User: The target is 50S ribosomal protein L35ae from Thermoprotei, possibly a single domain of it: MKSSKLLNLTELLAYRSWSMSGCTMNPVGYGVITSYRVGKARQFNNYLLIKVVSSTYSKVDALIGCKVLVRDGAGNEYRGKIVRIHSRRNNVVVARMRRGIPGQLLGSSLIIFK

The starting design is a 67-residue minibinder: PPYGGASPAEVREIRMLTRLVVLVLKAKGMEIEERRVVRFVSRETGASRRVVRRILREVLAEFAANQ

Predicted complex (target, then binder):
């Protein structure tokens, strides 16, 4: 099997539109939504576990306080903030989202920015 | 001029997209091929390849320094 050394970047263009109108967006990481955070409260869809797959920083601790952004296929934007580290060994962080995330977004990629 | 006459807003756009490309390539375990990244970002932003290459090198140096 031969693989391209440069990916089809069409999916990146969807992220580009989020900051083009003079907004400041400084991407510092890229991650995947792995699950909801389990809790006692009714906010099961607000808190996400995110596997940080690439980052400008060697330690995920530097990402606490960073904003996160994910977009669904319909163009809806879901924003949140990294509030703590779930696992330093596995590079998993917890993000609190401004609104609940539909289950179809589990497994989706998201952008971490300052 | 270091960015070939590009405005500060244009430079921010080029840098943002370049950072995204690098982050995604790293996430997928792919090599960052300078020529292909420069071509893609130049095409998408309208900036000259020379300007994009300069910005890409700054981004890569920043990422290396943060490791």
């Amino acid at each position: 099997m031969k693989s391209s050394k440069l990916l089809n970047l069409t999916e990146l263009l969807a992220y580009r539109s989020w900051s083009m109108s003079g907004c400041t967006m400084n991407p510092v990481g890229y991650g995947v939504i792995t699950s909801y955070r389990v809790g006692k409260a009714r906010q099961f869809n607000n808190y996400l576990l995110i596997k940080v797959v690439s980052s400008t920083y060697s330690k995920v601790d530097a990402l606490i306080g960073c904003k996160v952004l994910v977009r669904d296929g319909a163009g809806n934007e879901y924003r949140g903030k990294i509030v703590r580290i779930h696992s330093r060994r596995n590079n998993v962080v917890v993000a609190r989202m401004r609104r609940g995330i539909p289950g179809q977004l589990l497994g989706s990629s998201l952008i971490i920015f300052k | 001029p270091p960015y070939g006459g590009a405005s500060p807003a244009e430079v921010r756009e080029i840098r943002m997209l370049t950072r995204l490309v690098v982050l995604v390539l790293k996430a997928k375990g792919m090599e960052i091929e300078e020529r292909r990244v420069v071509r893609f970002v130049s095409r998408e932003t309208g900036a000259s390849r020379r300007v994009v290459r300069r910005i890409l090198r700054e981004v890569l140096a920043e990422f290396a320094a943060n490791q």

Where does it sit?

Advisor: Its first helix lies across the target's strands, around P27 to Y30 and V53 to S55. Its second helix reaches target L6, L9 and R16, and its C-terminal end meets the target loop at T56 and Y57. All structures and binding outcomes here are computed, not measured.

User: Binder A27 rests on target Y30 and V53, M30 grazes target S4 to L6, and E44 makes a salt bridge and a backbone hydrogen bond with target R16. Does A27->E/M30->Y/E44->D retain less affinity than its parent, the starting design?

Advisor: Yes, it is predicted to retain less. E27 adds target S54 to its neighbours, Y30 meets target K2 and K5, and D44 keeps only the salt bridge. Partly burying a charge at 27 may be costly, but the three effects cannot be separated.

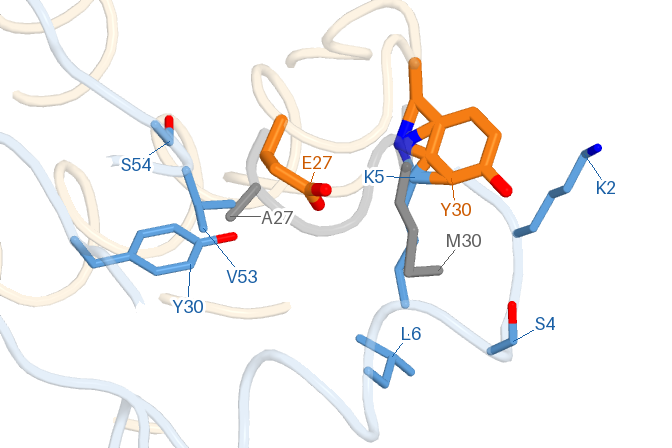
A27->E/M30->Y near target K2, K5, Y30 and V53, with old side chains gray, new ones orange and target residues blue. Here and below, any dashes link polar atoms that lie close in one sampled model; a bond that most other predictions lack is treated as absent in the text.

User: Binder L23, in the first helix, lies against target P27 to G29, S54 and S55, with a backbone hydrogen bond to S54. Might L23->W bind more poorly?

Advisor: Yes, far poorer binding is expected. No reliable bound arrangement emerges, perhaps because the indole ring is too bulky for the space leucine fills.

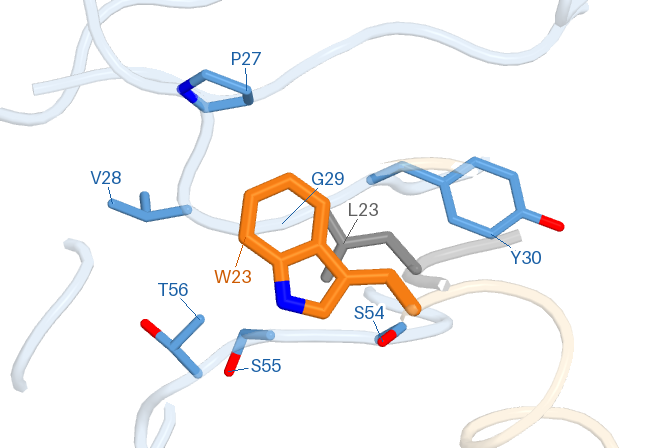
L23->W beside target P27 to Y30 and S54 to T56.

User: In the same helix, L17 has no lasting contact, A27 touches target Y30 and V53, and K28 brushes target E11. Is L17->F/A27->Y/K28->P worse at binding than the parent?

Advisor: No, they are modelled as comparable, so the parent stays. F17 reaches target R16, Y27 keeps only target V53, and P28 has no steady partner. Binder V24 and N66 gain contacts with target N8 and T56, respectively, so gains may offset losses.

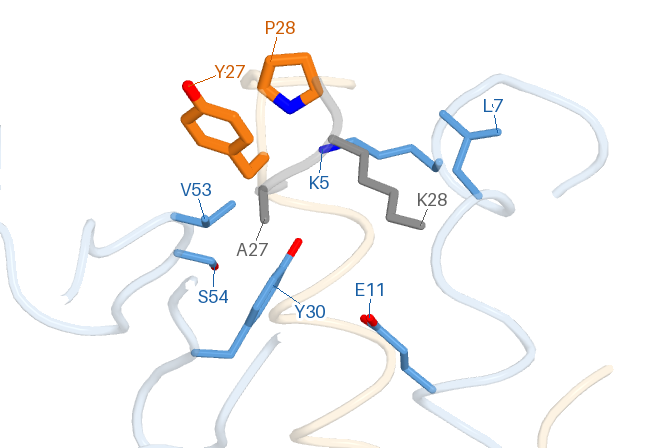
A27->Y/K28->P near target E11, Y30 and V53.

User: Binder E33 sits in a loop without a steady target contact. In deciding what to keep, should we expect E33->W to bind worse?

Advisor: No, about the same is expected, and it is not kept. Tryptophan finds no lasting partner either, which probably explains the indifference.

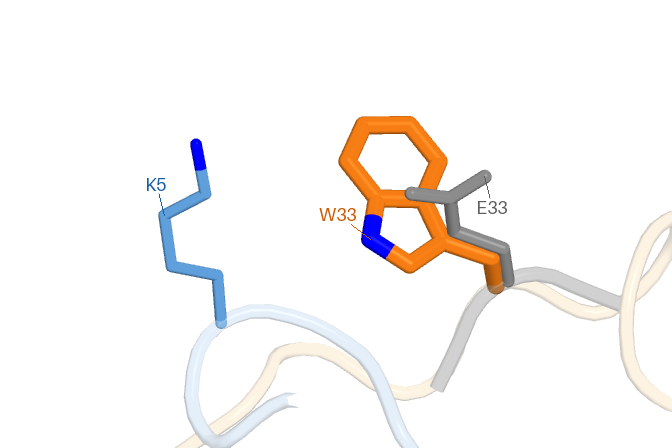
E33->W with target K5.

User: Binder R19 hydrogen-bonds to target N26 and the P27 backbone, E44 pairs with target R16, and N66 leans on target Y57. With R19->Y/E44->D/N66->T, does the binder become less sticky?

Advisor: Yes, much less sticky in the prediction, with no dependable placement. Disturbing three separate parts of the interface may be too much, though no one substitution can be blamed.

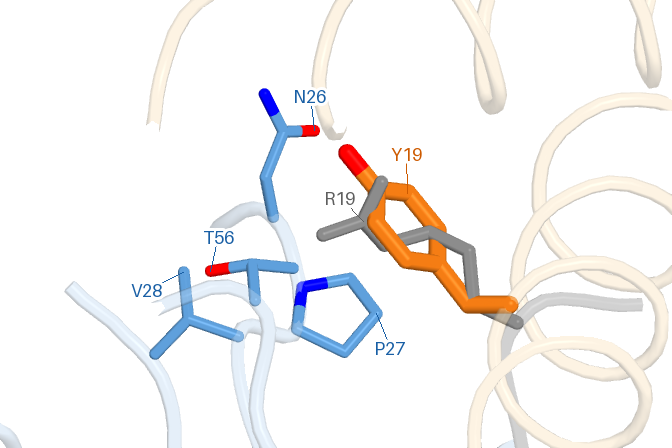
R19->Y near target N26, P27, V28 and T56.

User: Does N66->Q, changing only that third-helix contact with target Y57, retain less affinity?

Advisor: No, computed affinity is about the same, and the parent stands. Q66 keeps target Y57 and hydrogen-bonds to T56, while binder L20 gains target L12. Binder E44 loses its salt bridge, possibly cancelling the benefit.

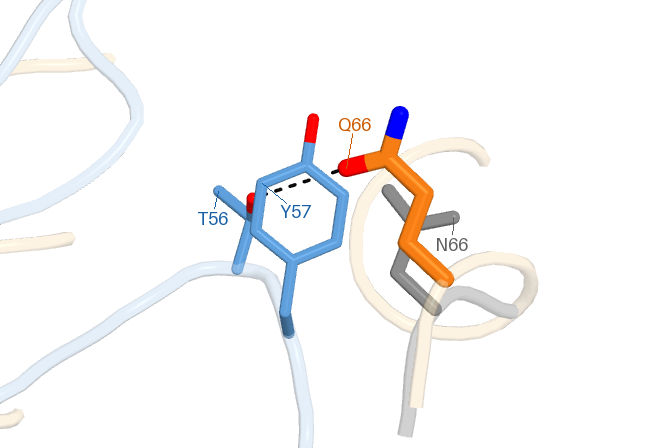
N66->Q beside target T56 and Y57.

User: Binder M16, in the first helix, rests on target P27. Might M16->Q bind more poorly?

Advisor: No, it is expected to bind better, and it becomes the parent. Q16 still touches target P27 and adds hydrogen bonds to the backbone of target C23 and M25. Its amide probably satisfies exposed loop backbone groups as methionine cannot. Binder R12 also gains target T24, and L20 gains target L12.

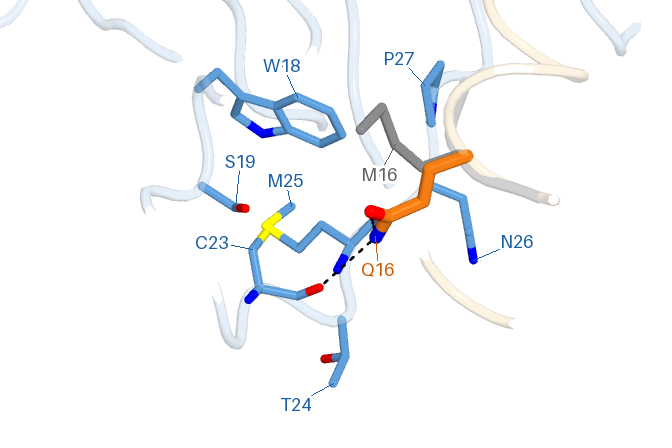
M16->Q near target W18 and C23 to P27.

User: Binder R19 contacts target N26 and P27, A27 meets target Y30 and V53, and F40 covers target L9. Is R19->E/A27->D/F40->V worse than this new parent?

Advisor: Yes, predicted binding is far worse, with no trustworthy complex. Two new acids against the strands and a smaller hydrophobic residue in the second helix could each contribute.

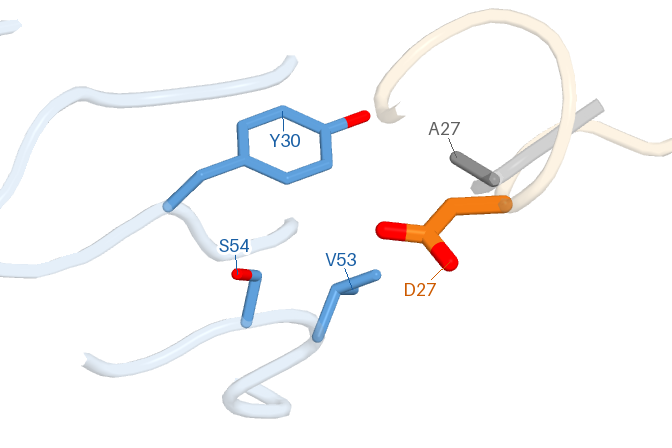
A27->D beside target Y30, V53 and S54.

User: Binder L23 nestles against target P27 to G29 and S55, K28 skims target L7 and N8, and F40 touches target L9. Should L23->Y/K28->E/F40->H bind worse?

Advisor: Yes, it is predicted to bind far worse, and its position is uncertain. The earlier tryptophan result makes the ring at 23 a suspect, though the other substitutions may matter too.

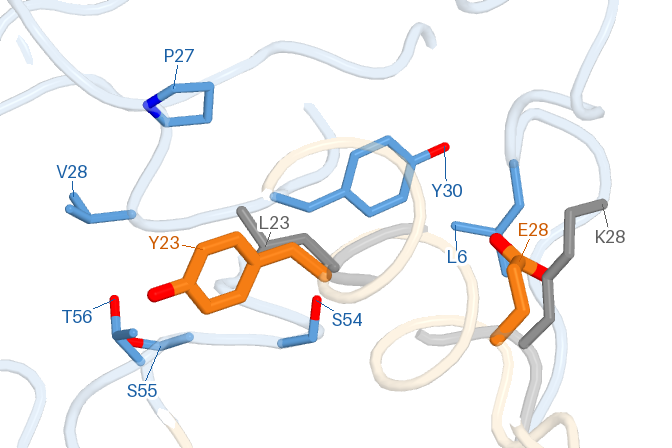
L23->Y/K28->E laid onto the parent's pose, near target L6, P27, Y30 and S55.

User: With A27->I alone, enlarging the alanine that faces target Y30 and V53, does the binder become less sticky?

Advisor: Yes, far less sticky as modelled, with no convincing placement. Isoleucine branches close to the backbone and may fit badly here. Size alone seems insufficient as an explanation, since tyrosine is tolerated alongside L17->F/K28->P.

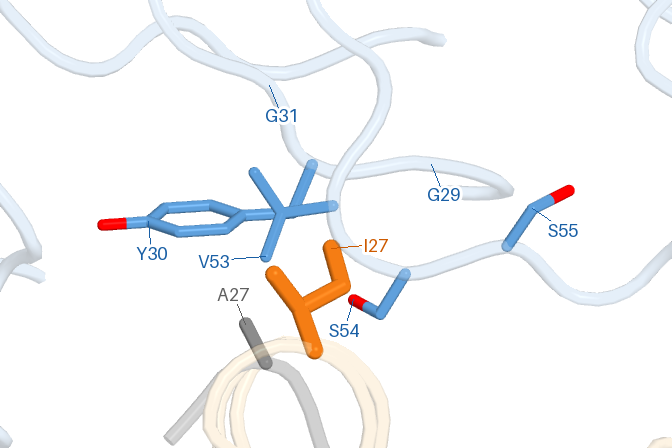
A27->I overlaid on the parent's pose, beside target Y30, V53 and S54.

User: The binder's last residue, Q67, hydrogen-bonds to the backbone of target T56. Does Q67->D retain less affinity?

Advisor: Yes, much less is predicted. D67 has no lasting contact, and binder R19 loses its packing against target N26, although N66 picks up the target T56 backbone and E13 meets target M20. Aspartate is shorter and its side chain cannot donate a hydrogen bond, which may matter, but the contacts hardly explain so large a drop.

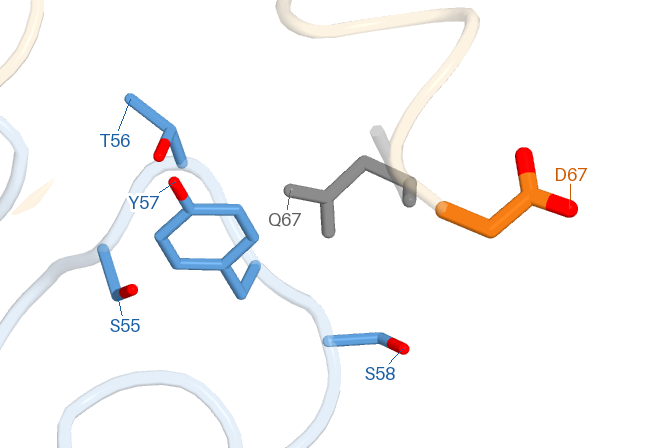
Q67->D near target S55 to S58.

User: Binder R12 touches target T24, A27 faces target Y30 and V53, and E44 has a backbone hydrogen bond with target R16. Is R12->K/A27->L/E44->I worse at binding?

Advisor: Yes, far worse by prediction, and no clear binding mode appears. Leucine at 27 may share isoleucine's difficulty, but this variant does not isolate it.

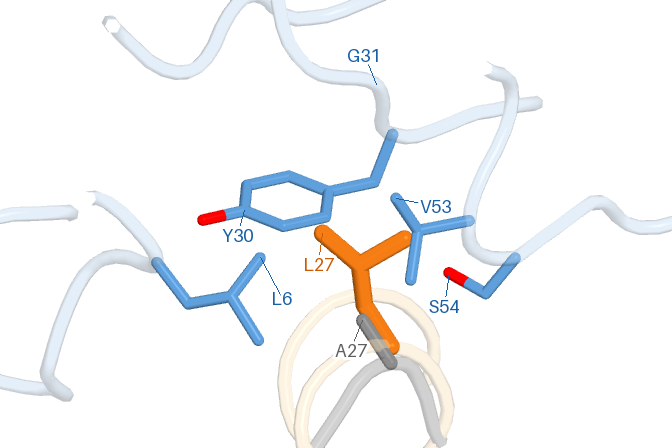
A27->L placed on the parent's pose, near target Y30, V53 and S54.

User: Binder V21, in the first helix, contacts target L12. Should V21->F bind worse than the parent?

Advisor: Yes, worse binding is expected. F21 still meets target L12, but binder Q16 trades its hydrogen bond to target C23 for one to S19, and binder R19 shifts against target N26. The larger ring may nudge the helix out of place.

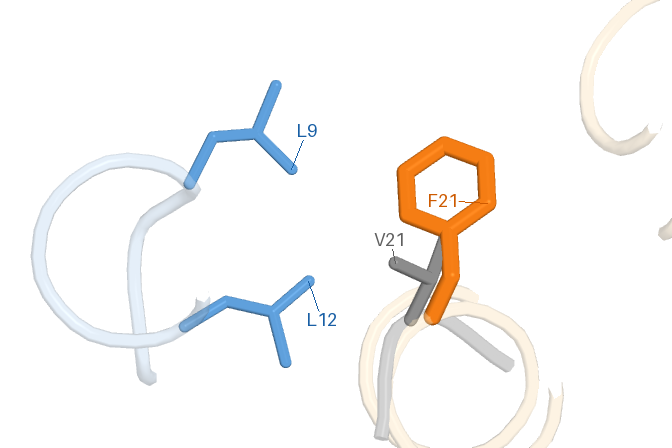
V21->F beside target L9 and L12.

User: With L23->D, replacing the leucine over target P27 to G29 and S55, is the binder less sticky?

Advisor: Yes, it is computed to be far less sticky, without a credible docked position. Aspartate probably sacrifices nonpolar packing while putting a charge where water has little access.

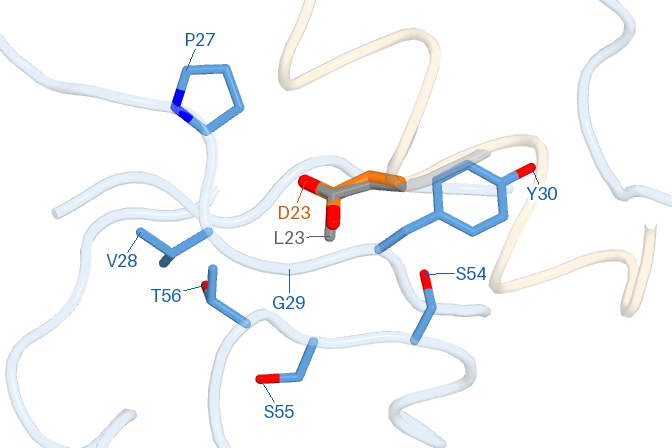
L23->D superposed on the parent's pose, near target P27 to Y30 and S55.

User: Binder I14 has no steady partner, L17 grazes target L12 and R16, and R19 touches target N26 and hydrogen-bonds to the P27 backbone. Does I14->T/L17->M/R19->M retain less affinity?

Advisor: No, predicted affinity is similar, and the parent remains. T14 stays free, M17 lies against target R16, and M19 keeps only packing with target P27. Arginine's hydrogen bond therefore seems dispensable, at least in this combination.

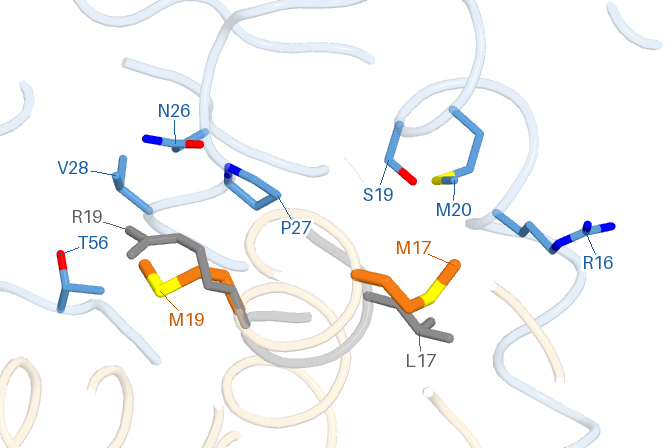
L17->M/R19->M near target R16, N26 and P27.

User: Binder R12 meets target T24, L17 brushes target L12 and R16, and L20 sits among target L12, Y15, P27 and I111. Might R12->T/L17->M/L20->Y bind more poorly?

Advisor: No, better binding is expected, and this becomes the parent. T12 only skims target T24, while M17 gains packing and a backbone hydrogen bond with target Y15. Y20 contacts target L7, E11, Y15, Y30 and I111, and hydrogen-bonds to the E11 backbone. Binder V21, V24 and K28 gain contacts with target L7, E11 and L6, respectively. Tyrosine plausibly suits this patch by offering both a broad ring and a polar tip, but the credit belongs to the whole set.

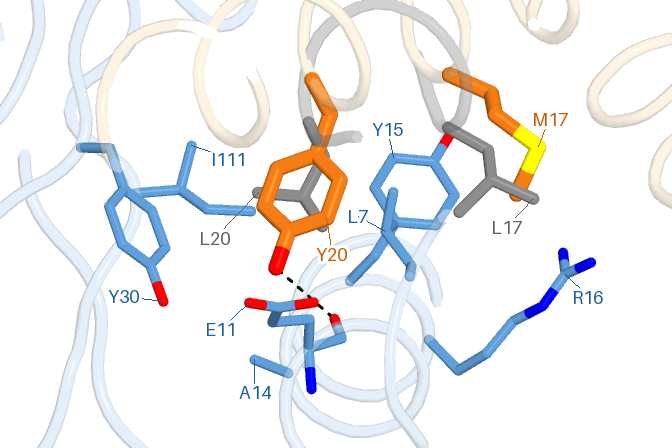
L17->M/L20->Y among target L7, E11, Y15, Y30 and I111.

User: Binder K28 now bonds to the target L6 backbone and pairs with target E11. Binder R36 touches target L6, and E44 meets target L12 and pairs with R16. Is K28->R/R36->L/E44->L worse at binding?

Advisor: Yes, it is modelled as far worse. R28 keeps only its salt bridge, L36 still touches target L6, and L44 keeps its packing and backbone bond but cannot pair with target R16. Binder Q16 also loses target W18 and C23, and R19 loses target T56. The lost polar links probably outweigh the contacts gained elsewhere.

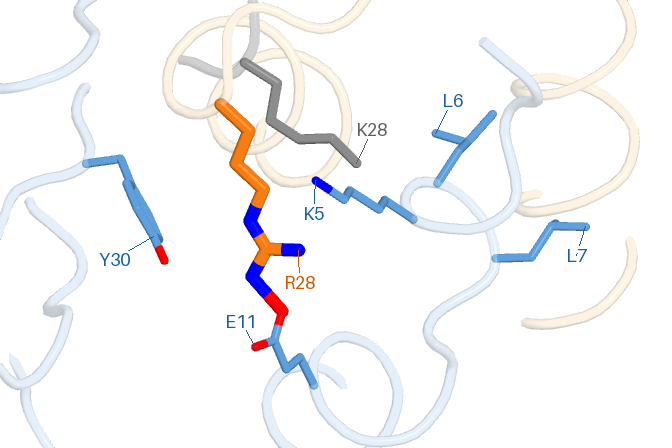
K28->R near target L6, L7 and E11.

User: Binder L23 still rests on target P27 to G29 and S55. Should L23->N bind worse?

Advisor: Yes, far worse is predicted, with no reliable complex. Asparagine is neutral and near leucine's size, suggesting that this spot needs nonpolar character as well as fit.

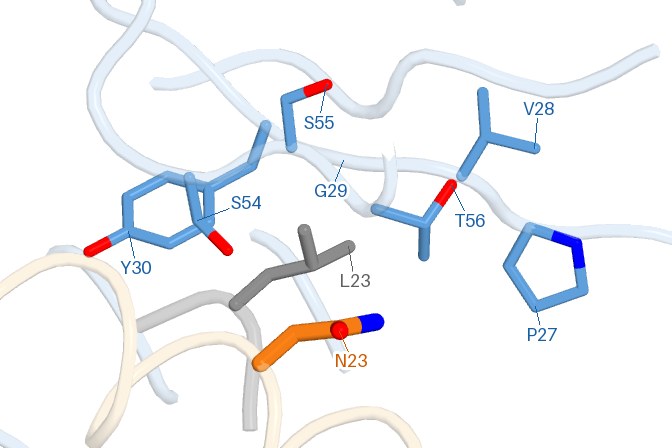
L23->N laid onto the parent's pose, beside target P27 to Y30 and S55.

User: Which design is best overall?

Advisor: The one carrying R12->T/M16->Q/L17->M/L20->Y, which has a confidently modelled interface and is predicted to bind far better than the start: PPYGGASPAEVTEIRQMTRYVVLVLKAKGMEIEERRVVRFVSRETGASRRVVRRILREVLAEFAANQ

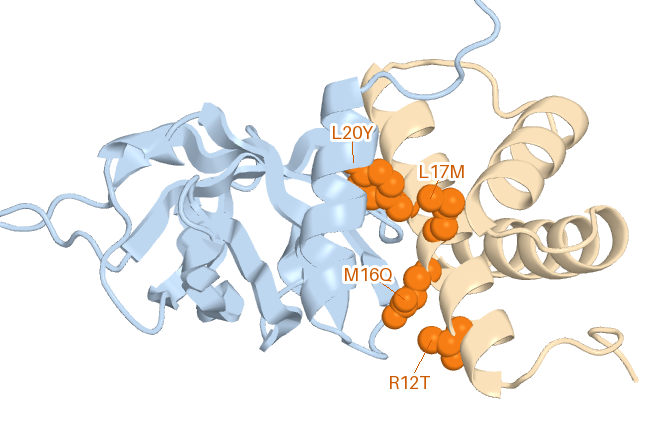
The final complex, with the target pale blue, the binder pale orange and side chains that differ from the start as orange spheres.

User: What does this target want from a binder?

Advisor: The predictions favor an interface carried by the binder's first helix. They prefer glutamine at 16 for the target's loop backbone, tyrosine at 20 between the target's helix and strands (together with binder T12 and M17), leucine at 23 on the strands, and alanine at 27 against target Y30 and V53. Around that core, they favor keeping binder K28 and E44 paired with target E11 and R16, binder F40 against target L6 and L7, and binder Q67 on the target T56 backbone.

They disfavor aromatic, polar or acidic replacements at binder position 23, isoleucine at 27, phenylalanine at 21 and aspartate at 67. Acids or leucine at 27 and replacements at 44 also look risky, though they appear only in combinations. Binder positions 33 and 66 appear more forgiving, accepting tryptophan and glutamine with little predicted change.